Researcher: The starting design is a nanobody against 5-carboxymethyl-2-hydroxymuconate isomerase from Pseudoalteromonas.

The target is: MPHIIIEHSPTLQIDASELLSSVHQSVIDSTLFDITTIKTRLIEYQACLLGDGKKDFVHVQIHLLEGRTQAQKQILSELVLARLQHVLSDSVSLSVHPYDLDPTIYRKN

The nanobody is: QLQLVESGGGLVQAGGSMRLSCAASRNVKFIYTGWHRQAPGKQRELVAKIMVELPIYADSVKGRFTISRDNTKNTVYLQMNSLKVEDTAVYYCAALLAKDFEEYWGQGTQVTVSS

Structure prediction before any mutation:
């Protein structure tokens, strides 16, 4: 069921479809989800300012139904981060965080 | 029960090369397999791992060490080139099994680099 939100700076140097497919594949590789339920999207921000002076960032939010363990969520973050490090310059600020959704209030068709 | 068995350690002169092997006792899917090391008086540290299909290296070994996998033999290799005295440590194989998300460790193999 996960919703994957890729957020990035306006000046990021990467093909959007490459970034999208790389992150999508890393979530598949976690083996935590039914592949048919993974929904990945990308948002480019108009502007950003980073406290460490770097020009570019990528942040990935992973919204998943409650029930995975802390260890499973940590590995998921590491897989996504490893993929981002593989396709992006060392100069890009990278971060990944999963968030549990309450299955009693989540709805879909 | 899954077992990881390291081999290939020993004594080597600085500047030399050595290859470590880690054989898994079962043909199973791993999220990662890799190598950690612990030098006397120091904490265990990551050396290299294959995270699914992506190699990741500690900065101290980049360009000198190469991790690779032979799926037909259920074995992961660490090729260590341009060895330094500072590489002296016990090297441990570790793997995260996909089925149970549990980490498994080998018993370690000593690598000693002499000047």
């Amino acid at each position: 069921m996960p919703h994957i939100i890729i957020e990035h700076s306006p000046t990021l140097q990467i093909d959007a479809s490459e970034l999208l497919s790389s992150v999508h594949q890393s979530v598949i590789d976690s083996t935590l989800f039914d592949i048919t339920t993974i929904k990945t999207r990308l948002i480019e921000y108009q502007a950003c300012l980073l406290g460490d002076g770097k020009k570019d960032f990528v942040h990935v939010q992973i919204h998943l139904l409650e029930g995975r363990t802390q260890a499973q969520k940590q590995i998921l973050s590491e897989l996504v981060l490893a993929r981002l490090q593989h396709v992006l310059s060392d100069s890009v600020s990278l971060s990944v965080h999963p968030y549990d959704l309450d299955p009693t209030i989540y709805r879909k068709n | 029960q899954l077992q990881l068995v390291e081999s290939g350690g020993g004594l080597v002169q600085a500047g030399g090369s050595m290859r470590l092997s880690c054989a898994a006792s079962r043909n199973v899917k791993f999220i990662y397999t890799g190598w950690h090391r612990q030098a006397p008086g120091k904490q265990r540290e990551l050396v290299a791992k294959i995270m699914v299909e992506l190699p990741i290296y500690a900065d101290s070994v980049k360009g000198r060490f190469t991790i690779s996998r032979d799926n037909t033999k259920n074995t992961v290799y660490l090729q260590m080139n341009s060895l330094k005295v500072e590489d002296t440590a016990v090297y441990y194989c570790a793997a995260l099994l996909a089925k149970d998300f549990e980490e498994y460790w080998g018993q370690g193999t000593q690598v000693t680099v002499s000047s």

How does it sit?

Modeller: Its three CDR loops meet a mostly helical surface. Numbering sequentially along each chain, without an antibody scheme, I31 and Y32 in CDR1 cover target S30, I75 and L79. In CDR2, M51, V52 and L54 spread over target D29, E78, L79, A82, R83 and H86, while E53 forms a salt bridge with target R83. In CDR3, L96 and F101 share target I75, and F101 also reaches target L32 and Q72. These structures and all effects on binding are a prediction model's presumably reasonable guesses, not measurements.

Researcher: Binder K49 in CDR2 only grazes target E78. Is binding enhanced by K49N?

Modeller: No, predicted binding is greatly diminished, and the mutant has no reliable placement on the target. Asparagine is shorter and neutral, so lysine's attraction to the acidic E78 may matter more than their slight contact suggests.

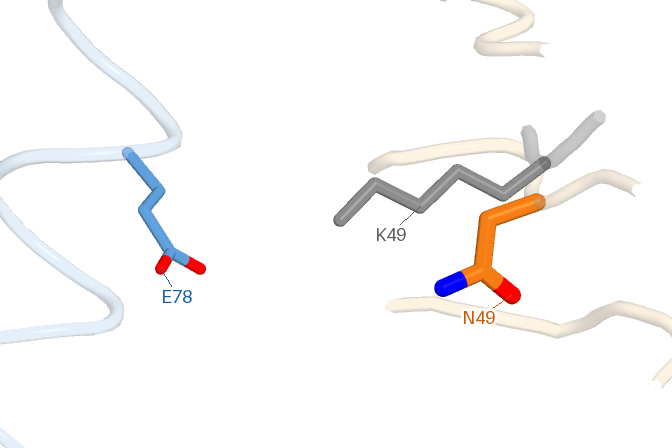
K49N beside target E78, with the old side chain in gray, the new one in orange and target residues in blue. The close-ups each come from a single predicted structure, whose polar contacts are dashed; the discussion ignores those that don't recur across predictions.

Researcher: Binder E53 pairs with target R83, while K99 in CDR3 has no steady partner. Would a mutant with E53D and K99Y be preferred over the starting design?

Modeller: Yes, it is predicted to bind better and becomes the running best. D53 keeps the salt bridge on a shorter side chain, and Y99 rests against target T31, adding a backbone hydrogen bond. Either substitution, or both, could be responsible.

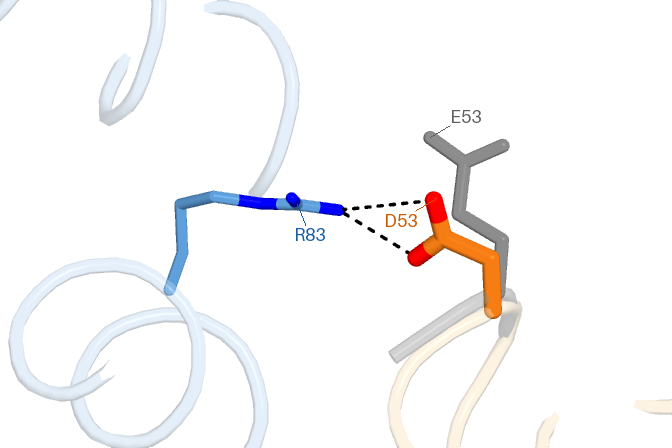
E53D beside target R83.

Researcher: Binder F101 lies against target L32, Q72 and I75. Could you tell me whether F101R improves affinity?

Modeller: No, predicted affinity drops sharply. Arginine keeps target L32 and Q72 and hydrogen-bonds to the backbone of target T31, but loses I75. Binder I56 gains contact with target A82, while binder Y99 stops resting on T31. A charged group probably replaces the ring's hydrophobic packing poorly.

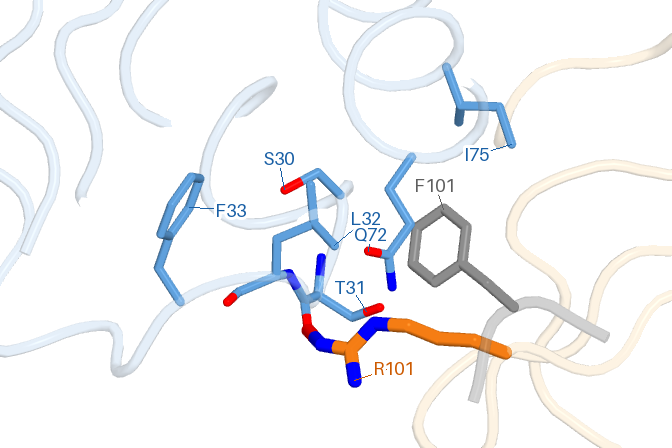
F101R among target S30, T31, L32, F33, Q72 and I75.

Researcher: In the running best, binder M51 touches target I75, E78 and L79. Does M51H enhance binding?

Modeller: No, computed binding is much weaker, with no convincing bound arrangement. A rigid, polar imidazole probably suits this largely hydrophobic patch less than an aliphatic chain does.

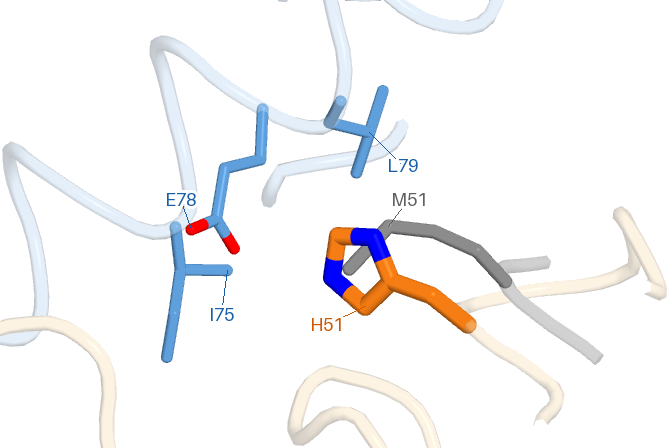
M51H with target I75, E78 and L79.

Researcher: Binder V52 sits against target D29. Would V52H be preferred over the running best?

Modeller: No, the running best is expected to bind better. Histidine still touches D29 and hydrogen-bonds to its backbone, but binder Y99 loses its packing against target T31. Accommodating the larger ring may cost more than the bond returns.

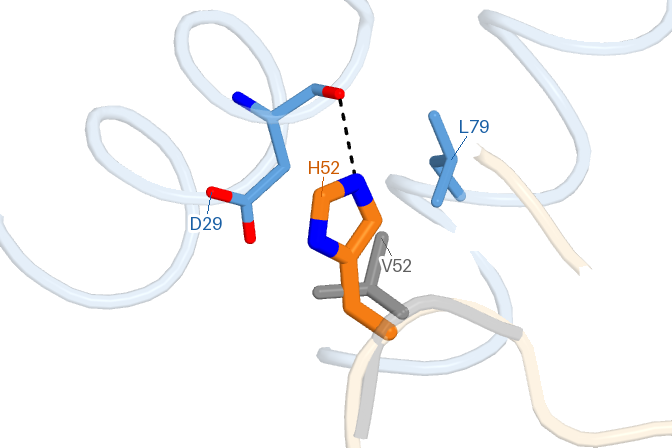
V52H near target D29 and L79.

Researcher: Binder L54 contacts target A82, R83 and H86. Does L54D improve affinity?

Modeller: No, modelled affinity falls steeply, and the nanobody's position becomes uncertain. Despite the nearby arginine, this stretch of helix seems to need nonpolar bulk, which a short carboxylate cannot supply.

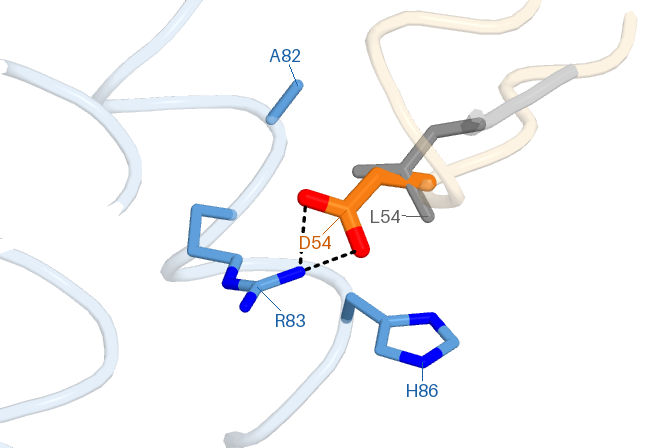
L54D facing target A82, R83 and H86.

Researcher: Binder Y32 leans on target I75. Is binding enhanced by Y32W?

Modeller: No, it is predicted to be greatly diminished. No dependable complex emerges, so contacts cannot explain the loss, though the larger indole may not fit where tyrosine does.

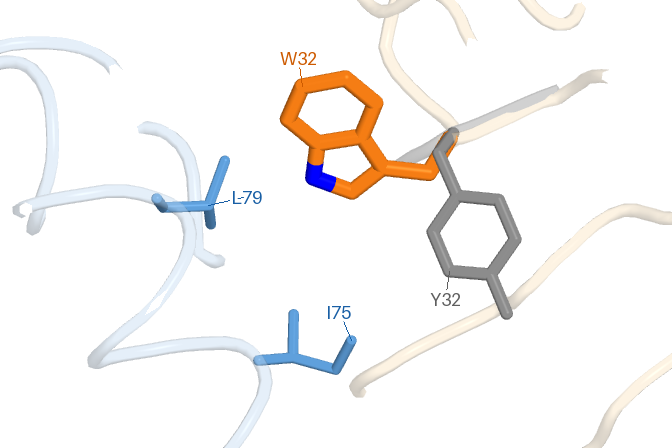
Y32W laid onto the earlier design's pose, with target I75 and L79.

Researcher: Binder D53 pairs with target R83, and L54 covers target A82, R83 and H86. Would D53W with L54E be preferred?

Modeller: No, the running best binds far better in the prediction, and the mutant finds no clear seat. It removes the salt-bridging acid and puts charge on a hydrophobic contact, but those likely costs cannot be separated here.

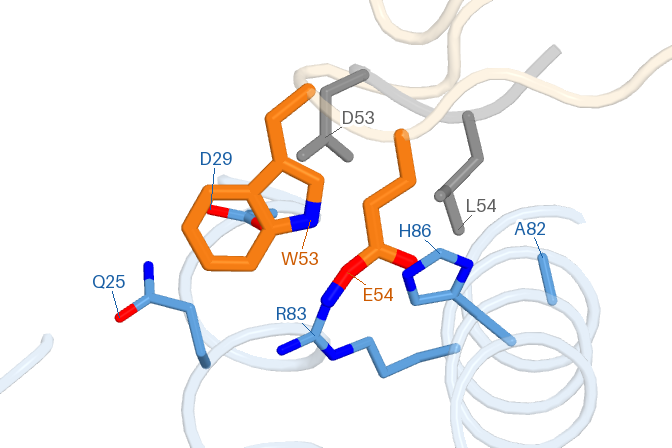
D53W and L54E with target Q25, D29, A82, R83 and H86.

Researcher: What about D53E with F101S, changing the partner of target R83 and the ring against target L32, Q72 and I75? Does affinity improve?

Modeller: No, expected affinity drops a long way, leaving no trustworthy pose. Glutamate already makes the salt bridge in the starting design, so losing the ring is the likelier cause, although F101S is not tested alone.

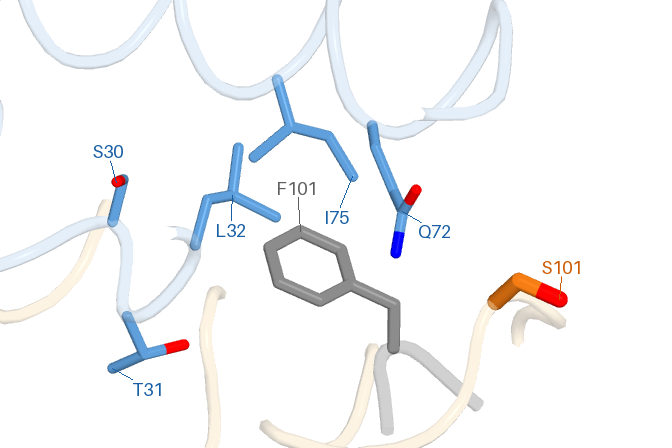
F101S among target S30, T31, L32, Q72 and I75.

Researcher: Binder L54 lies along target A82, R83 and H86, and binder Y99 meets target T31. Do L54E and Y99H together enhance binding?

Modeller: No, predicted binding is severely diminished, and the interface is unresolved. This resembles L54D, suggesting that an acid is unwelcome at 54, but Y99H may contribute too.

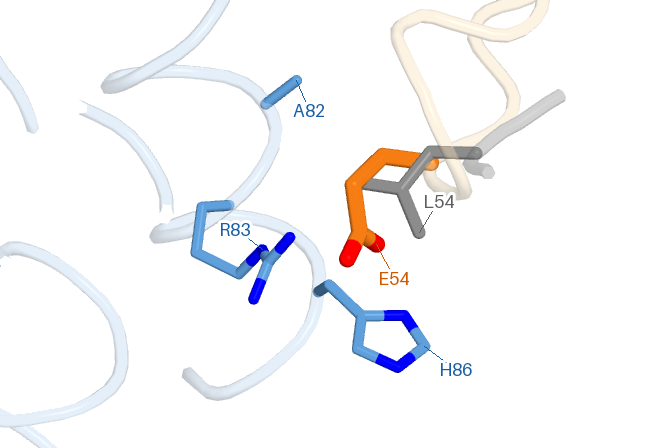
L54E facing target A82, R83 and H86.

Researcher: Back at binder M51, against target I75, E78 and L79, would M51K be preferred over the running best?

Modeller: No, the predictions strongly favor the running best and cannot place the mutant with certainty. Lysine could in principle pair with E78, but burying its charge beside two hydrophobic residues probably costs too much.

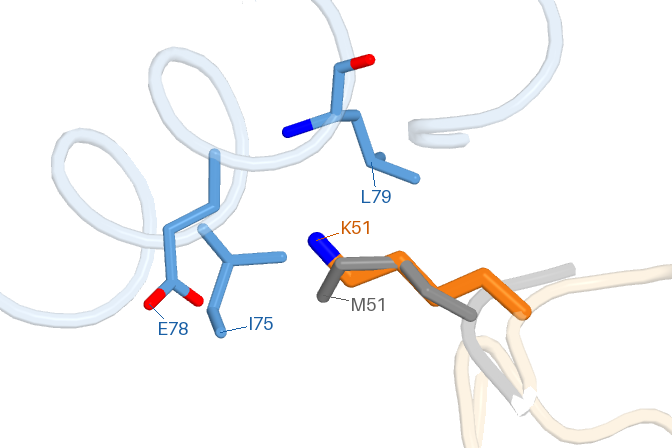
M51K laid onto the earlier design's pose, with target I75, E78 and L79.

Researcher: Binder L96 touches target I75. Can you say whether L96P improves affinity?

Modeller: No, computed affinity falls heavily, and no well-defined complex results. Proline shortens the side chain's reach, removes a backbone NH and restricts the chain, so it may distort CDR3.

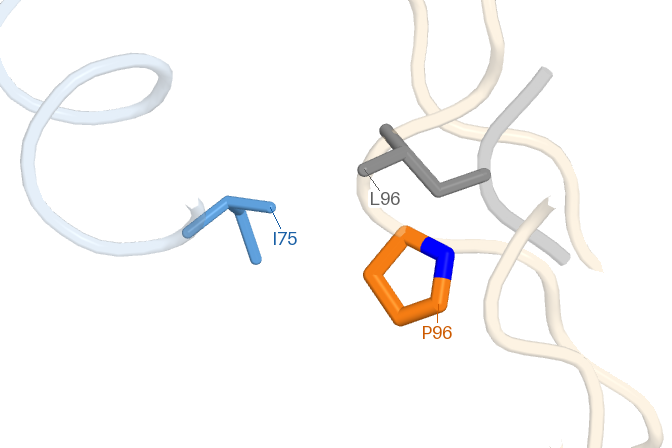
L96P laid onto the earlier design's pose, with target I75.

Researcher: Binder Y99 rests on target T31 and makes a backbone hydrogen bond with it. Is binding enhanced by Y99G?

Modeller: No, predicted binding is essentially unaltered, and the running best keeps Y99. Glycine only brushes T31, so the tyrosine contact appears dispensable. The earlier gain may therefore come from E53D or from removing K99.

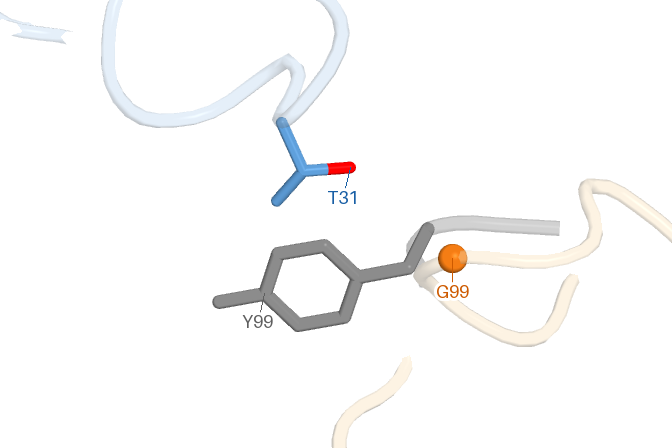
Y99G beside target T31.

Researcher: Binder I31 contacts target S30 and L79. Would the I31V mutant be preferred?

Modeller: No, the running best is modelled as the better binder. Valine makes only glancing contact with target T31, I75 and L79, and binder Y99 loses its packing against T31. With one carbon fewer, valine probably underfills the space.

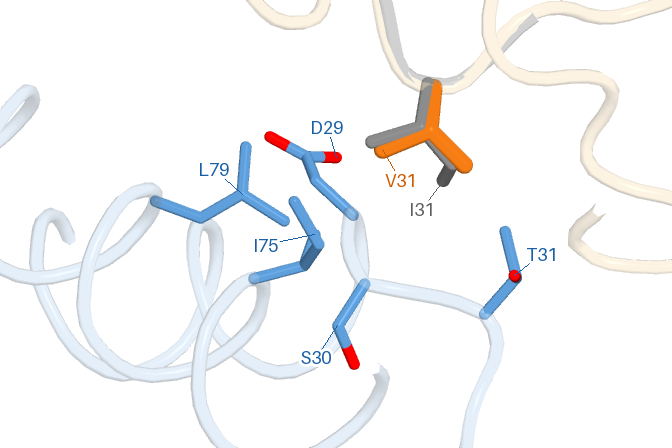
I31V among target D29, S30, T31, I75 and L79.

Researcher: Binder D53 holds the salt bridge to target R83. Does D53T improve affinity?

Modeller: No, predicted affinity is far lower. Threonine scarcely reaches R83, and binder Y99 again loses its packing against target T31. This single substitution suggests that the charge pair is a major anchor.

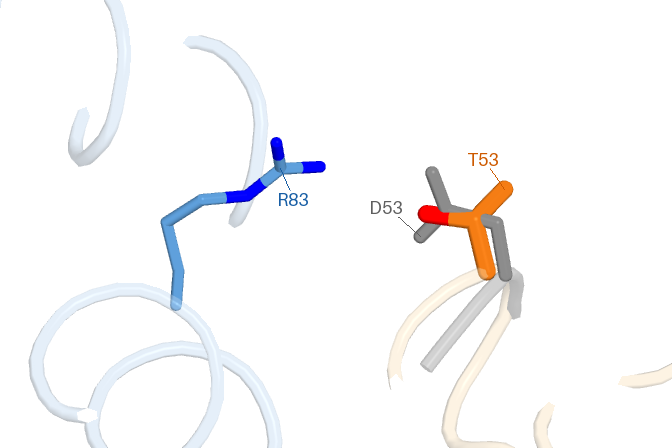
D53T beside target R83.

Researcher: Is binding enhanced by M51L, replacing the methionine that meets target I75, E78 and L79?

Modeller: Yes, predicted binding is enhanced, and L51 joins the running best. Leucine touches target E78 and L79 but no longer I75, so contacts alone do not explain the gain. It remains aliphatic and is less flexible, which may lower the cost of settling into place.

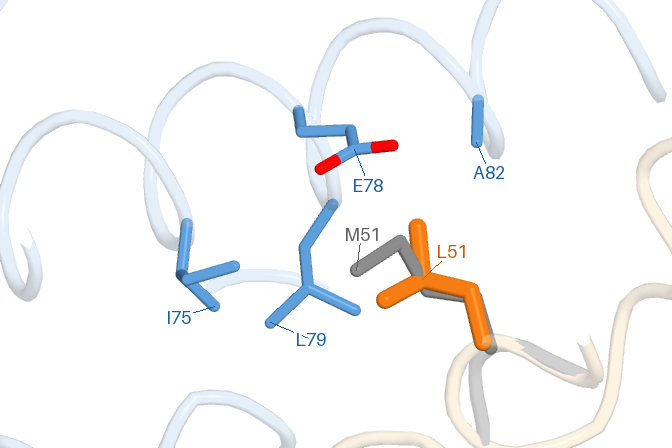
M51L with target I75, E78, L79 and A82.

Researcher: With binder L51 now against target E78 and L79, would L51Y be preferred?

Modeller: No, the running best is expected to bind far better. Tyrosine hydrogen-bonds to E78 and touches L79, but binder V52 loses its own contact with target L79. The bulky ring may push the neighboring part of CDR2 out of position.

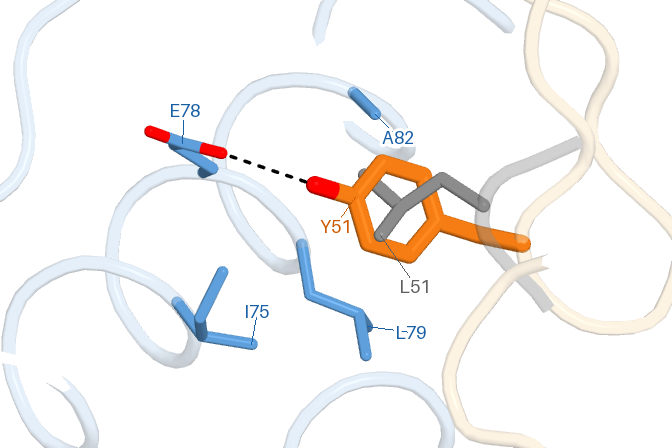
L51Y with target I75, E78, L79 and A82.

Researcher: Binder F101 sits among target L32, Q72 and I75. Could you tell me whether F101Y improves affinity?

Modeller: Yes, modelled affinity improves, and this mutant becomes the running best. Tyrosine preserves those contacts and adds a hydrogen bond to the backbone of target S30. The bond probably helps because it comes without sacrificing the ring's packing.

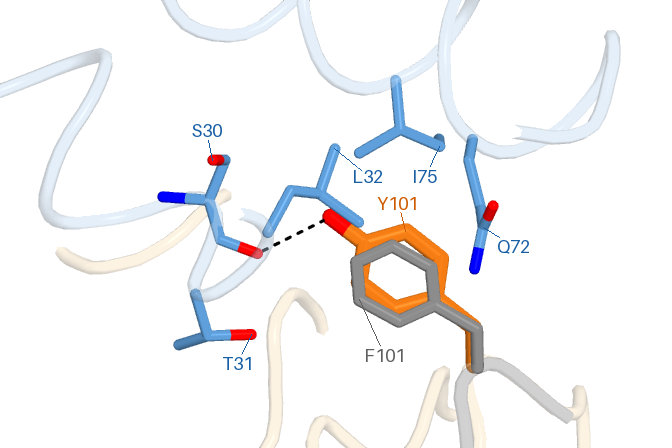
F101Y among target S30, T31, L32, Q72 and I75.

Researcher: Binder L96 rests against target I75. Does L96I enhance binding?

Modeller: No, computed binding is diminished, so L96 stays. Isoleucine still meets target I75, but binder Y32 no longer does. Branching closer to the backbone may disturb how the two binder residues share that surface.

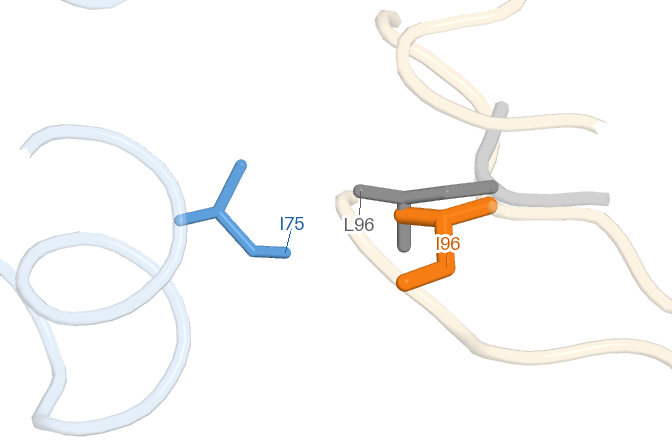
L96I beside target I75.

Researcher: Which design is best overall?

Modeller: The one carrying M51L, E53D, K99Y and F101Y. It is predicted to bind far better than the start, with a confidently modelled interface in which binder K49 forms a salt bridge with target E78, and binder K29, rather than Y99, lies against target T31.

Its sequence is: QLQLVESGGGLVQAGGSMRLSCAASRNVKFIYTGWHRQAPGKQRELVAKILVDLPIYADSVKGRFTISRDNTKNTVYLQMNSLKVEDTAVYYCAALLAYDYEEYWGQGTQVTVSS

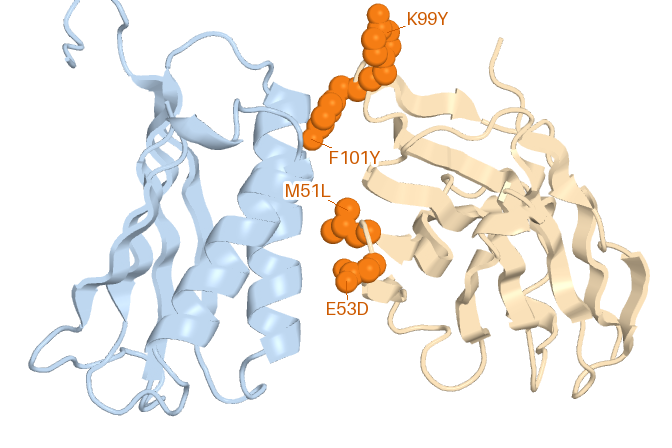
The whole final complex, with the target in pale blue, the binder in pale orange and side chains that differ from the start as orange spheres.

Researcher: What does this target want from a binder?

Modeller: The predictions favor closely fitted hydrophobic contacts around target I75, L79 and A82, supported by charge pairs: binder K49 with target E78, and an acid at binder position 53, aspartate in the best design, with target R83. On the binder, they favor leucine at 51, 54 and 96, isoleucine at 31, valine at 52 and tyrosine at 32. Tyrosine at 101 combines aromatic packing with a hydrogen bond to the target backbone, while position 99 seems to need no large side chain.

They argue against neutralizing 49 or 53, putting charge at 51, 54 or 101, introducing rings at 51 or 52, enlarging 32, shortening 31, and using proline or isoleucine at 96. A new hydrogen bond appears worthwhile only when the surrounding packing survives.